# Reading a nanobody interface on a PAS domain protein

The target, a PAS domain-containing protein from Rhodospirillales, possibly a single domain of it: MFDVKQSASAFRDTIKSQPLARLYDYWVSKSRGGRLPSRAQIDPLDVPELLPIIFLVDVAWSRGEPDFRFRLVGSKITEIVGSDPTGRNFSSFYDDANLAPMTELYSRVARHGEPFVNNSSAPFSDKDFVKLARLLLPLSEDGEQVDMILGALVFENV

The starting nanobody: QVQLVESGGGLVQAGGSLRLSCAASGFTLSSAYTYWYRQAPGKEREWVAAISSGDGATRYADSVKGRFTISRDNAKNTVYLQMNSLKPEDTAVYYCNVLRVNLPPGMRQYWGQGTQVTVSA

Co-folded model of the target and the binder:
Amino acid sequence: MFDVKQSASAFRDTIKSQPLARLYDYWVSKSRGGRLPSRAQIDPLDVPELLPIIFLVDVAWSRGEPDFRFRLVGSKITEIVGSDPTGRNFSSFYDDANLAPMTELYSRVARHGEPFVNNSSAPFSDKDFVKLARLLLPLSEDGEQVDMILGALVFENV
Amino acid sequence: QVQLVESGGGLVQAGGSLRLSCAASGFTLSSAYTYWYRQAPGKEREWVAAISSGDGATRYADSVKGRFTISRDNAKNTVYLQMNSLKPEDTAVYYCNVLRVNLPPGMRQYWGQGTQVTVSA
Repeated sequence: MFDVKQSASAFRDTIKSQPLARLYDYWVSKSRGGRLPSRAQIDPLDVPELLPIIFLVDVAWSRGEPDFRFRLVGSKITEIVGSDPTGRNFSSFYDDANLAPMTELYSRVARHGEPFVNNSSAPFSDKDFVKLARLLLPLSEDGEQVDMILGALVFENV
Repeated sequence: QVQLVESGGGLVQAGGSLRLSCAASGFTLSSAYTYWYRQAPGKEREWVAAISSGDGATRYADSVKGRFTISRDNAKNTVYLQMNSLKPEDTAVYYCNVLRVNLPPGMRQYWGQGTQVTVSA
């Protein structure tokens, strides 16, 4: 029997941010039979304390290549970024320096169907660098193809 | 045009009660998730209570369970936060937040301006 809980435990230990760990544990709790959770299994009421830092990205596949569009961006994220990217695809939102790295990162999550976490520093606007921790969690309606990414950002030293 | 108007804040002694209101216009609250958050001076904004769209399922932060009750009056298009057994640590600006789903191009969040609650010892 594939044990999502045991695989998740090794990845789980790499998450240092408490809010990100809470979201990860929630995502694991929605897996059935070791399959990726669907968007329908994610209820905004279940993690209300996290809503300000959560975002959702639609994944549309065309000729084996994914395209990414923001579906929901939490209010803390829009406050720090200075705008609300909801409804925009990555090519219309990210500048030239960030489009390719972000597309590559999200494409890796979408192709492999595996969670991702890192700590990084990034400019978001005309402000100074903002240190952030990022968690990306794949979702799939059919358990095979990733069709959405549930993510969260935790900001430091703003 | 969507608007959220909070009211019902004020000064109250410890052990007292207040009822906060979040009245919405421009959309129907029963089709949206409504959250109460609060922010004390010098602290991060924290979640307090939530009520779901549709069936009206509720959730509460541990710090307020048993003391606060969130409810929705669909006829008045208003969500309430009944706060009983108030403590000085409940002192904060309380914000109504509404998450509307199923909107093109996606989902939308709306915030009220906040209402001050001050609980004196």

Numbering is sequential along each chain, not an antibody scheme. The site spans target helix residues including P44, L45, D46, P48 and L51, a strand carrying R71, L72 and V73, and loop residues including D43, D84, T86 and G87. The binder's CDR1 and CDR2 face the stretch around target P44, while CDR3 reaches the strand.

All structures and outcomes here are computed predictions, not laboratory measurements. Each trial makes replacements in the binder and is compared with the reference, the best design so far.

## Trial 1

What happens with Y33F in CDR1 and G106Y in CDR3?

The design ranks about the same, and the starting reference stays. F33 still packs on target P44 and L45 but lacks the hydroxyl that hydrogen-bonds to D43. Where glycine only grazes target R71, Y106 packs against R69, R71 and G87. Gain and loss may cancel, or both may matter little.

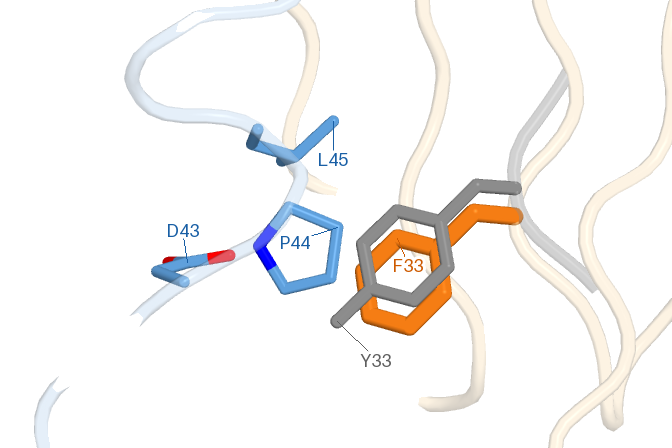
Y33F beside target D43, P44 and L45, with the old side chain gray, the new one orange and target residues blue. Only one of the repeated predictions is pictured each time, with dashes for its possible hydrogen bonds; the description keeps to bonds found in a majority of the models.

## Trial 2

How do the CDR3 replacements P105G, G106P and Q109F fare?

They rank better and become the reference. Q109 hydrogen-bonds to the backbone of target V73, whereas F109 packs on L51, L72, V73 and G74, a largely nonpolar patch that plausibly suits an aromatic ring. The proline effectively moves along one position, taking over the contact with target G87 and adding R71 and T86. No single replacement can be credited.

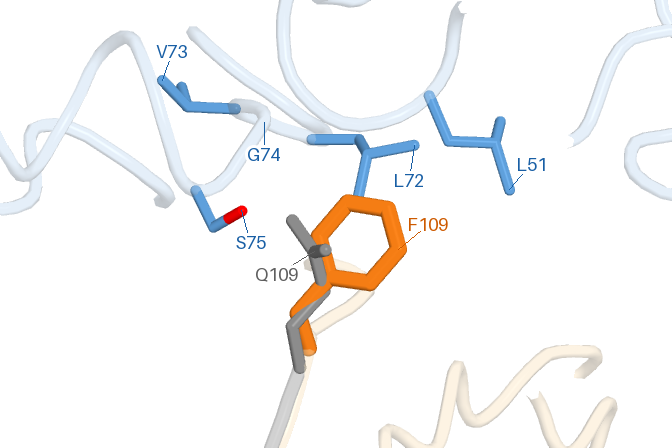
Q109F with target L51, L72, V73, G74 and S75.

## Trial 3

What follows from Y33T and Y35D in CDR1, with G105F in CDR3?

The design ranks far worse, and the model cannot place it reliably. In the reference, Y33 packs on target P44 and L45, and Y35 on P48 and L51, each also making a hydrogen bond. Short polar side chains probably cannot cover this hydrophobic surface. The bulk of F105 may contribute too.

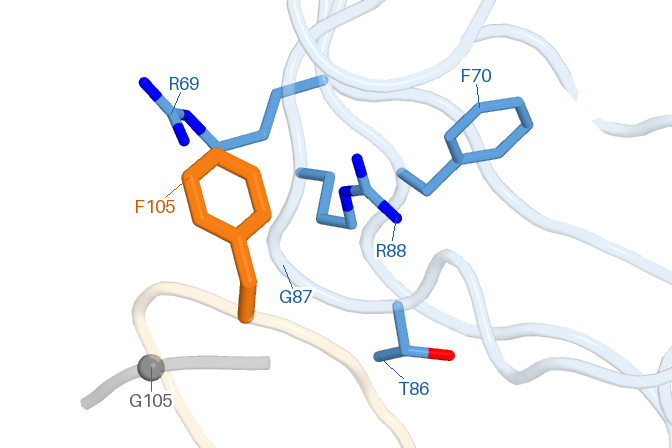
G105F overlaid on the reference pose, near target R69, F70, T86, G87 and R88.

## Trial 4

What is the effect of Y33I, G105E and P106L?

Predicted affinity decreases sharply, with no dependable binding pose. Isoleucine cannot reproduce the hydrogen bond from Y33 to target D43. The other replacements remove the glycine-proline pair beside target R71, T86 and G87, possibly reshaping CDR3.

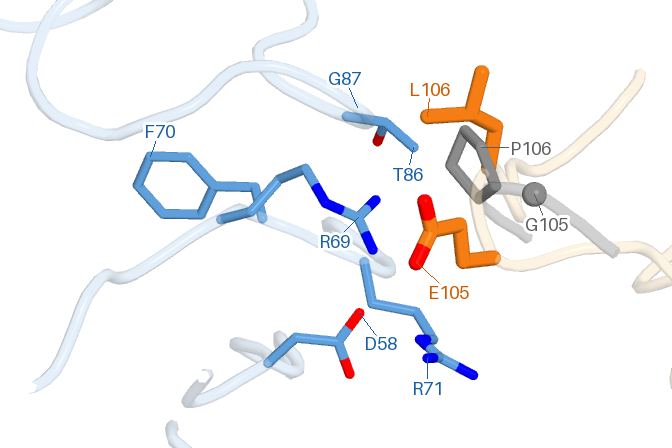
G105E and P106L near target D58, R69, F70, R71, T86 and G87.

## Trial 5

How does the complex respond to R59M in CDR2 and R108I in CDR3?

The pair is predicted to destabilize it greatly. M59 keeps the packing on target L45 but loses the salt bridge to D46. R108 forms a salt bridge with target D84 and both packs on and hydrogen-bonds to T86, while I108 merely brushes T86. Losing charge pairing is a likely cost, though the two positions cannot be separated here.

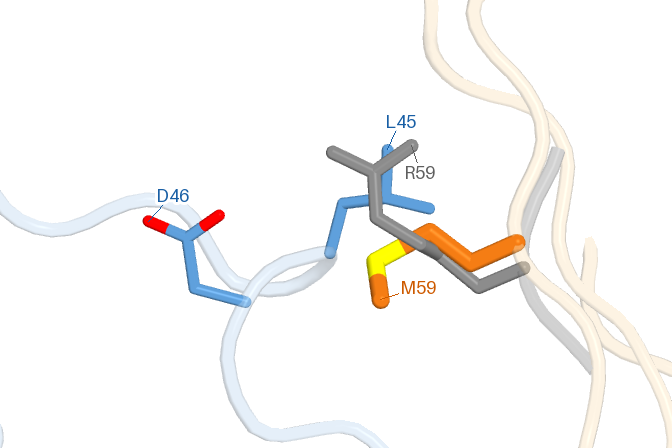
R59M beside target L45 and D46.

## Trial 6

Where does the design rank with Y35W and R59I?

It ranks worse. W35 packs on target P44, L45 and L51, but gives up the tyrosine's contact with P48 and its hydrogen bond to the P44 backbone. I59 packs on target L45 and P48 without pairing with D46. Nonpolar contact apparently does not make up for these polar interactions.

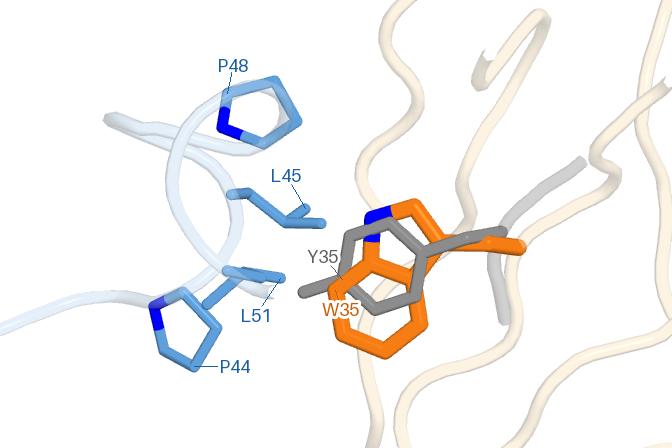
Y35W among target P44, L45, P48 and L51.

## Trial 7

What do P104K and R108Y do in CDR3?

Predicted affinity increases, and this design becomes the reference. P104 has no lasting target contact, and K104 only skims target R71. Y108 keeps the packing on target T86 but loses the hydrogen bond to its backbone and the salt bridge to D84. These contacts do not explain the gain, though removing a proline may let the loop settle differently. The D84 bridge appears dispensable, which shifts suspicion in trial 5 toward R59M.

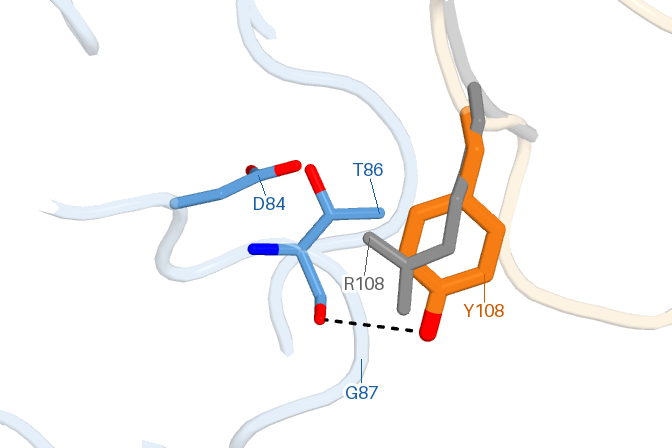
R108Y beside target D84, T86 and G87.

## Trial 8

What comes of I51R and R59P in CDR2, with K104R in CDR3?

This combination ranks far worse. Binder positions 51 and 104 touch the target only faintly, before and after. P59 loses the salt bridge to target D46 and most of the contact with L45. Binder Y33 and Y35 also lose their hydrogen bonds, suggesting that the disturbance spreads to CDR1.

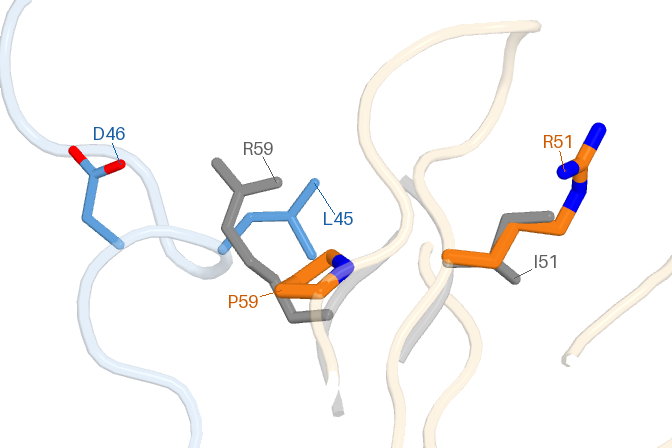
R59P and I51R near target L45 and D46.

## Trial 9

How does Y33F fare alongside L99I in CDR3?

Together they are predicted to destabilize the complex strongly. F33 again loses the hydrogen bond to target D43. L99 packs between target P44 and L72, whereas I99, branched closer to the backbone, contacts L51 instead. Since Y33F is tolerated in trial 1, L99I is the likelier cause, although the surrounding design differs.

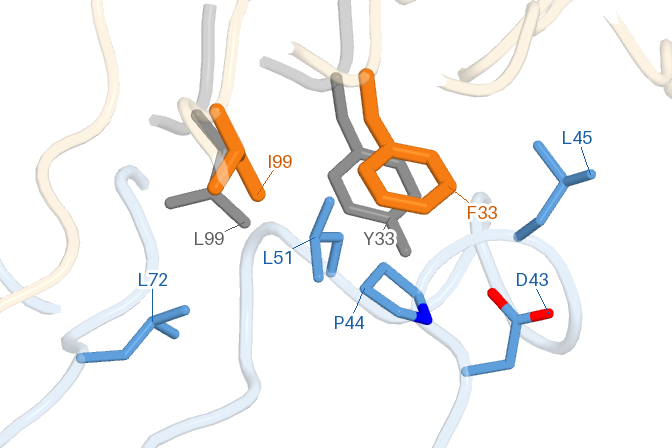
Y33F and L99I with target D43, P44, L45, L51 and L72.

## Trial 10

What results from Y33F, R59E and Y108D?

Predicted affinity decreases steeply, and the binder's placement is uncertain. R59E puts a negative charge where arginine pairs with target D46, so repulsion is plausible. Y108D swaps the ring on target T86 for another acid, not far from D84, and F33 cannot hydrogen-bond to D43.

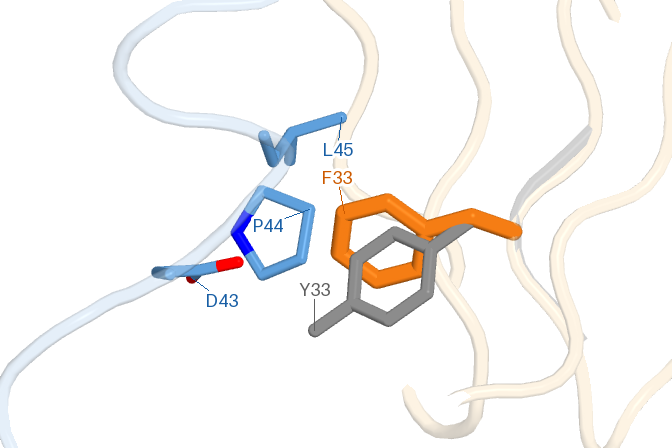
Y33F superimposed on the reference pose, beside target D43, P44 and L45.

## Trial 11

How do L99D, L103V and K104R in CDR3 compare with the reference?

They rank far below it and yield no trustworthy pose. Aspartate would bring a charge between nonpolar target P44 and L72, where L99 packs, which is probably costly. The other replacements are chemically milder, though valine could disturb the backbone hydrogen bond from L103 to target R71.

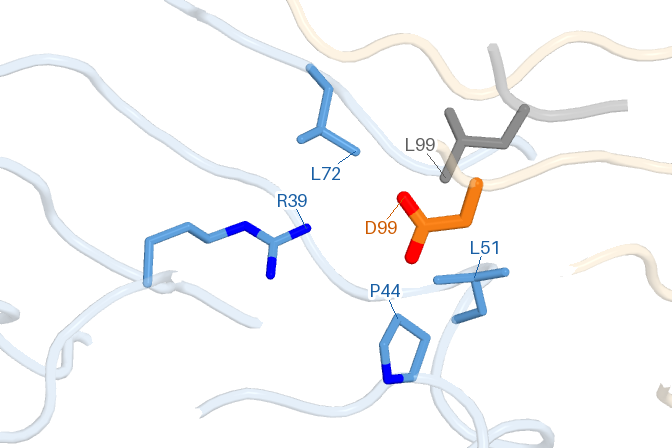
L99D near target R39, P44, L51 and L72.

## Trial 12

What happens with G105V and M107F in CDR3?

The design ranks much worse. F107 keeps methionine's backbone hydrogen bond to target R71 and its packing on R71 and L72, and adds R39 and L56. V105, however, loses glycine's backbone hydrogen bond to target R71. Valine may constrain the turn, or the ring may fit poorly despite its extra contacts.

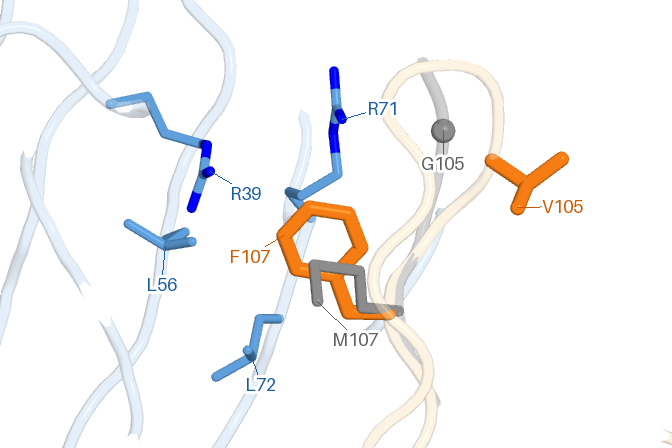
M107F and G105V with target R39, L56, R71 and L72.

## Trial 13

What is predicted for Y35G, G105Y and Y108S?

Predicted affinity decreases greatly, and no reliable pose emerges. Y35G removes the ring on target P48 and L51 along with the hydrogen bond to P44. Y108S shrinks the side chain resting on target T86, while G105Y adds bulk beside R71. Any of these could be responsible.

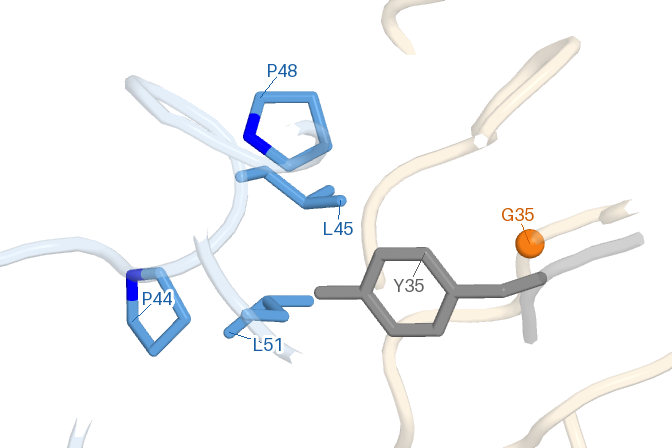
Y35G beside target P44, L45, P48 and L51.

## Trial 14

How does CDR3 respond to G105T, M107F and F109L?

The set is predicted to destabilize the complex markedly. T105 loses the backbone hydrogen bond to target R71, while F107 keeps methionine's contacts and adds L56. L109 still packs on target L51, L72 and G74 but no longer on V73. As in trial 12, a branched residue at 105 accompanies F107, so their effects remain entangled.

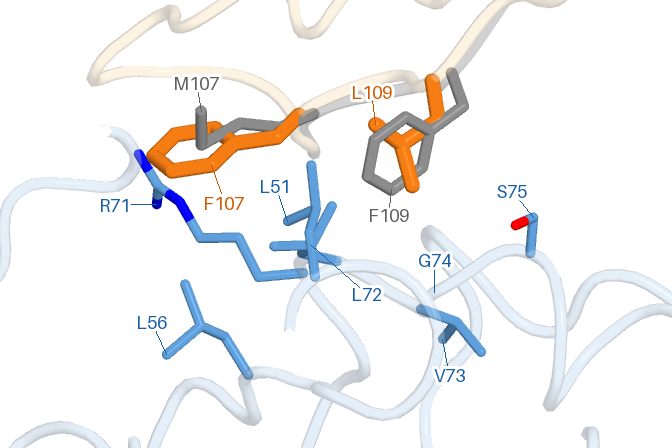
M107F and F109L with target L51, L56, R71, L72, V73, G74 and S75.

## Trial 15

What is the outcome of P106G, Y108R and F109N?

The design ranks far worse, with its pose left in doubt. P106G removes the rigid ring on target G87, and F109N puts a small polar group where phenylalanine covers target L51 and L72. These are likelier causes than Y108R, since arginine occupies that position in earlier references.

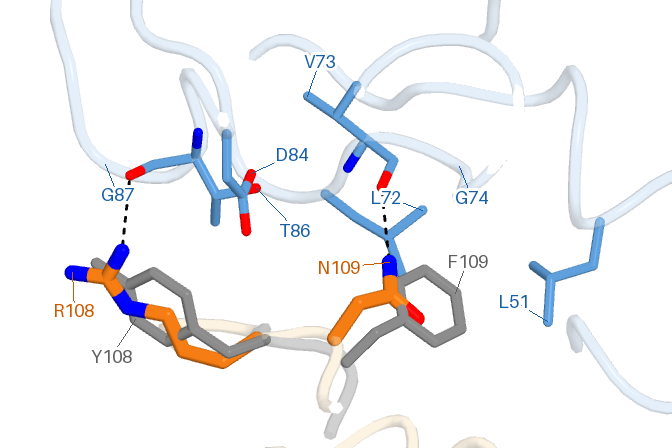
F109N and Y108R near target L51, L72, V73, G74, D84, T86 and G87.

## What this target wants from a binder

The best design comes from trial 7 and carries P104K, P105G, G106P, R108Y and Q109F. It ranks far better than the start, with a confidently predicted interface.

Its sequence: QVQLVESGGGLVQAGGSLRLSCAASGFTLSSAYTYWYRQAPGKEREWVAAISSGDGATRYADSVKGRFTISRDNAKNTVYLQMNSLKPEDTAVYYCNVLRVNLKGPMYFYWGQGTQVTVSA

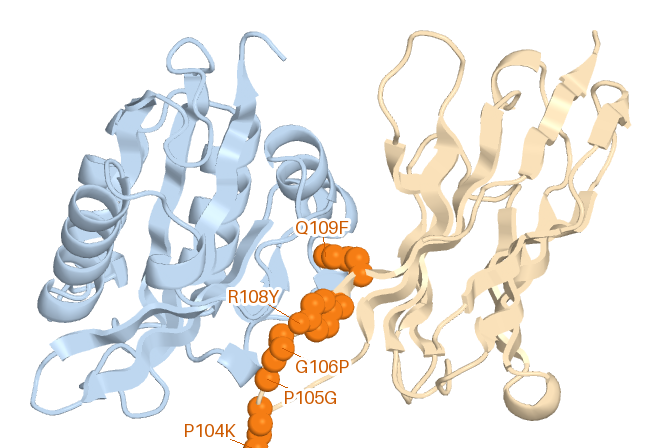
The whole final complex, with the target pale blue, the binder pale orange and side chains that differ from the start as orange spheres.

Because replacements come in groups, preferences at single positions are inferences. On the target's helical patch, the predictions favor binder Y33 and Y35, whose rings cover nonpolar residues while their hydroxyls make hydrogen bonds, although F33 is tolerated in one setting. They also favor R59 opposite target D46: every design that replaces it ranks worse. Binder framework residues Y37, W47 and W111 add packing, and binder E44 pairs with target K76.

In CDR3, the predictions favor leucine at 99 between target P44 and L72, and an aromatic ring at 109 over target L51 and the strand. They favor G105, P106 and M107 in a loop whose backbone hydrogen-bonds to target R71, and Y108 on target T86, with no need for a salt bridge to D84.

They disfavor acids at binder 35, 59, 99 and 108, small residues in place of the aromatic rings, and bulky or branched replacements for G105. Added contacts alone do not ensure a higher predicted affinity.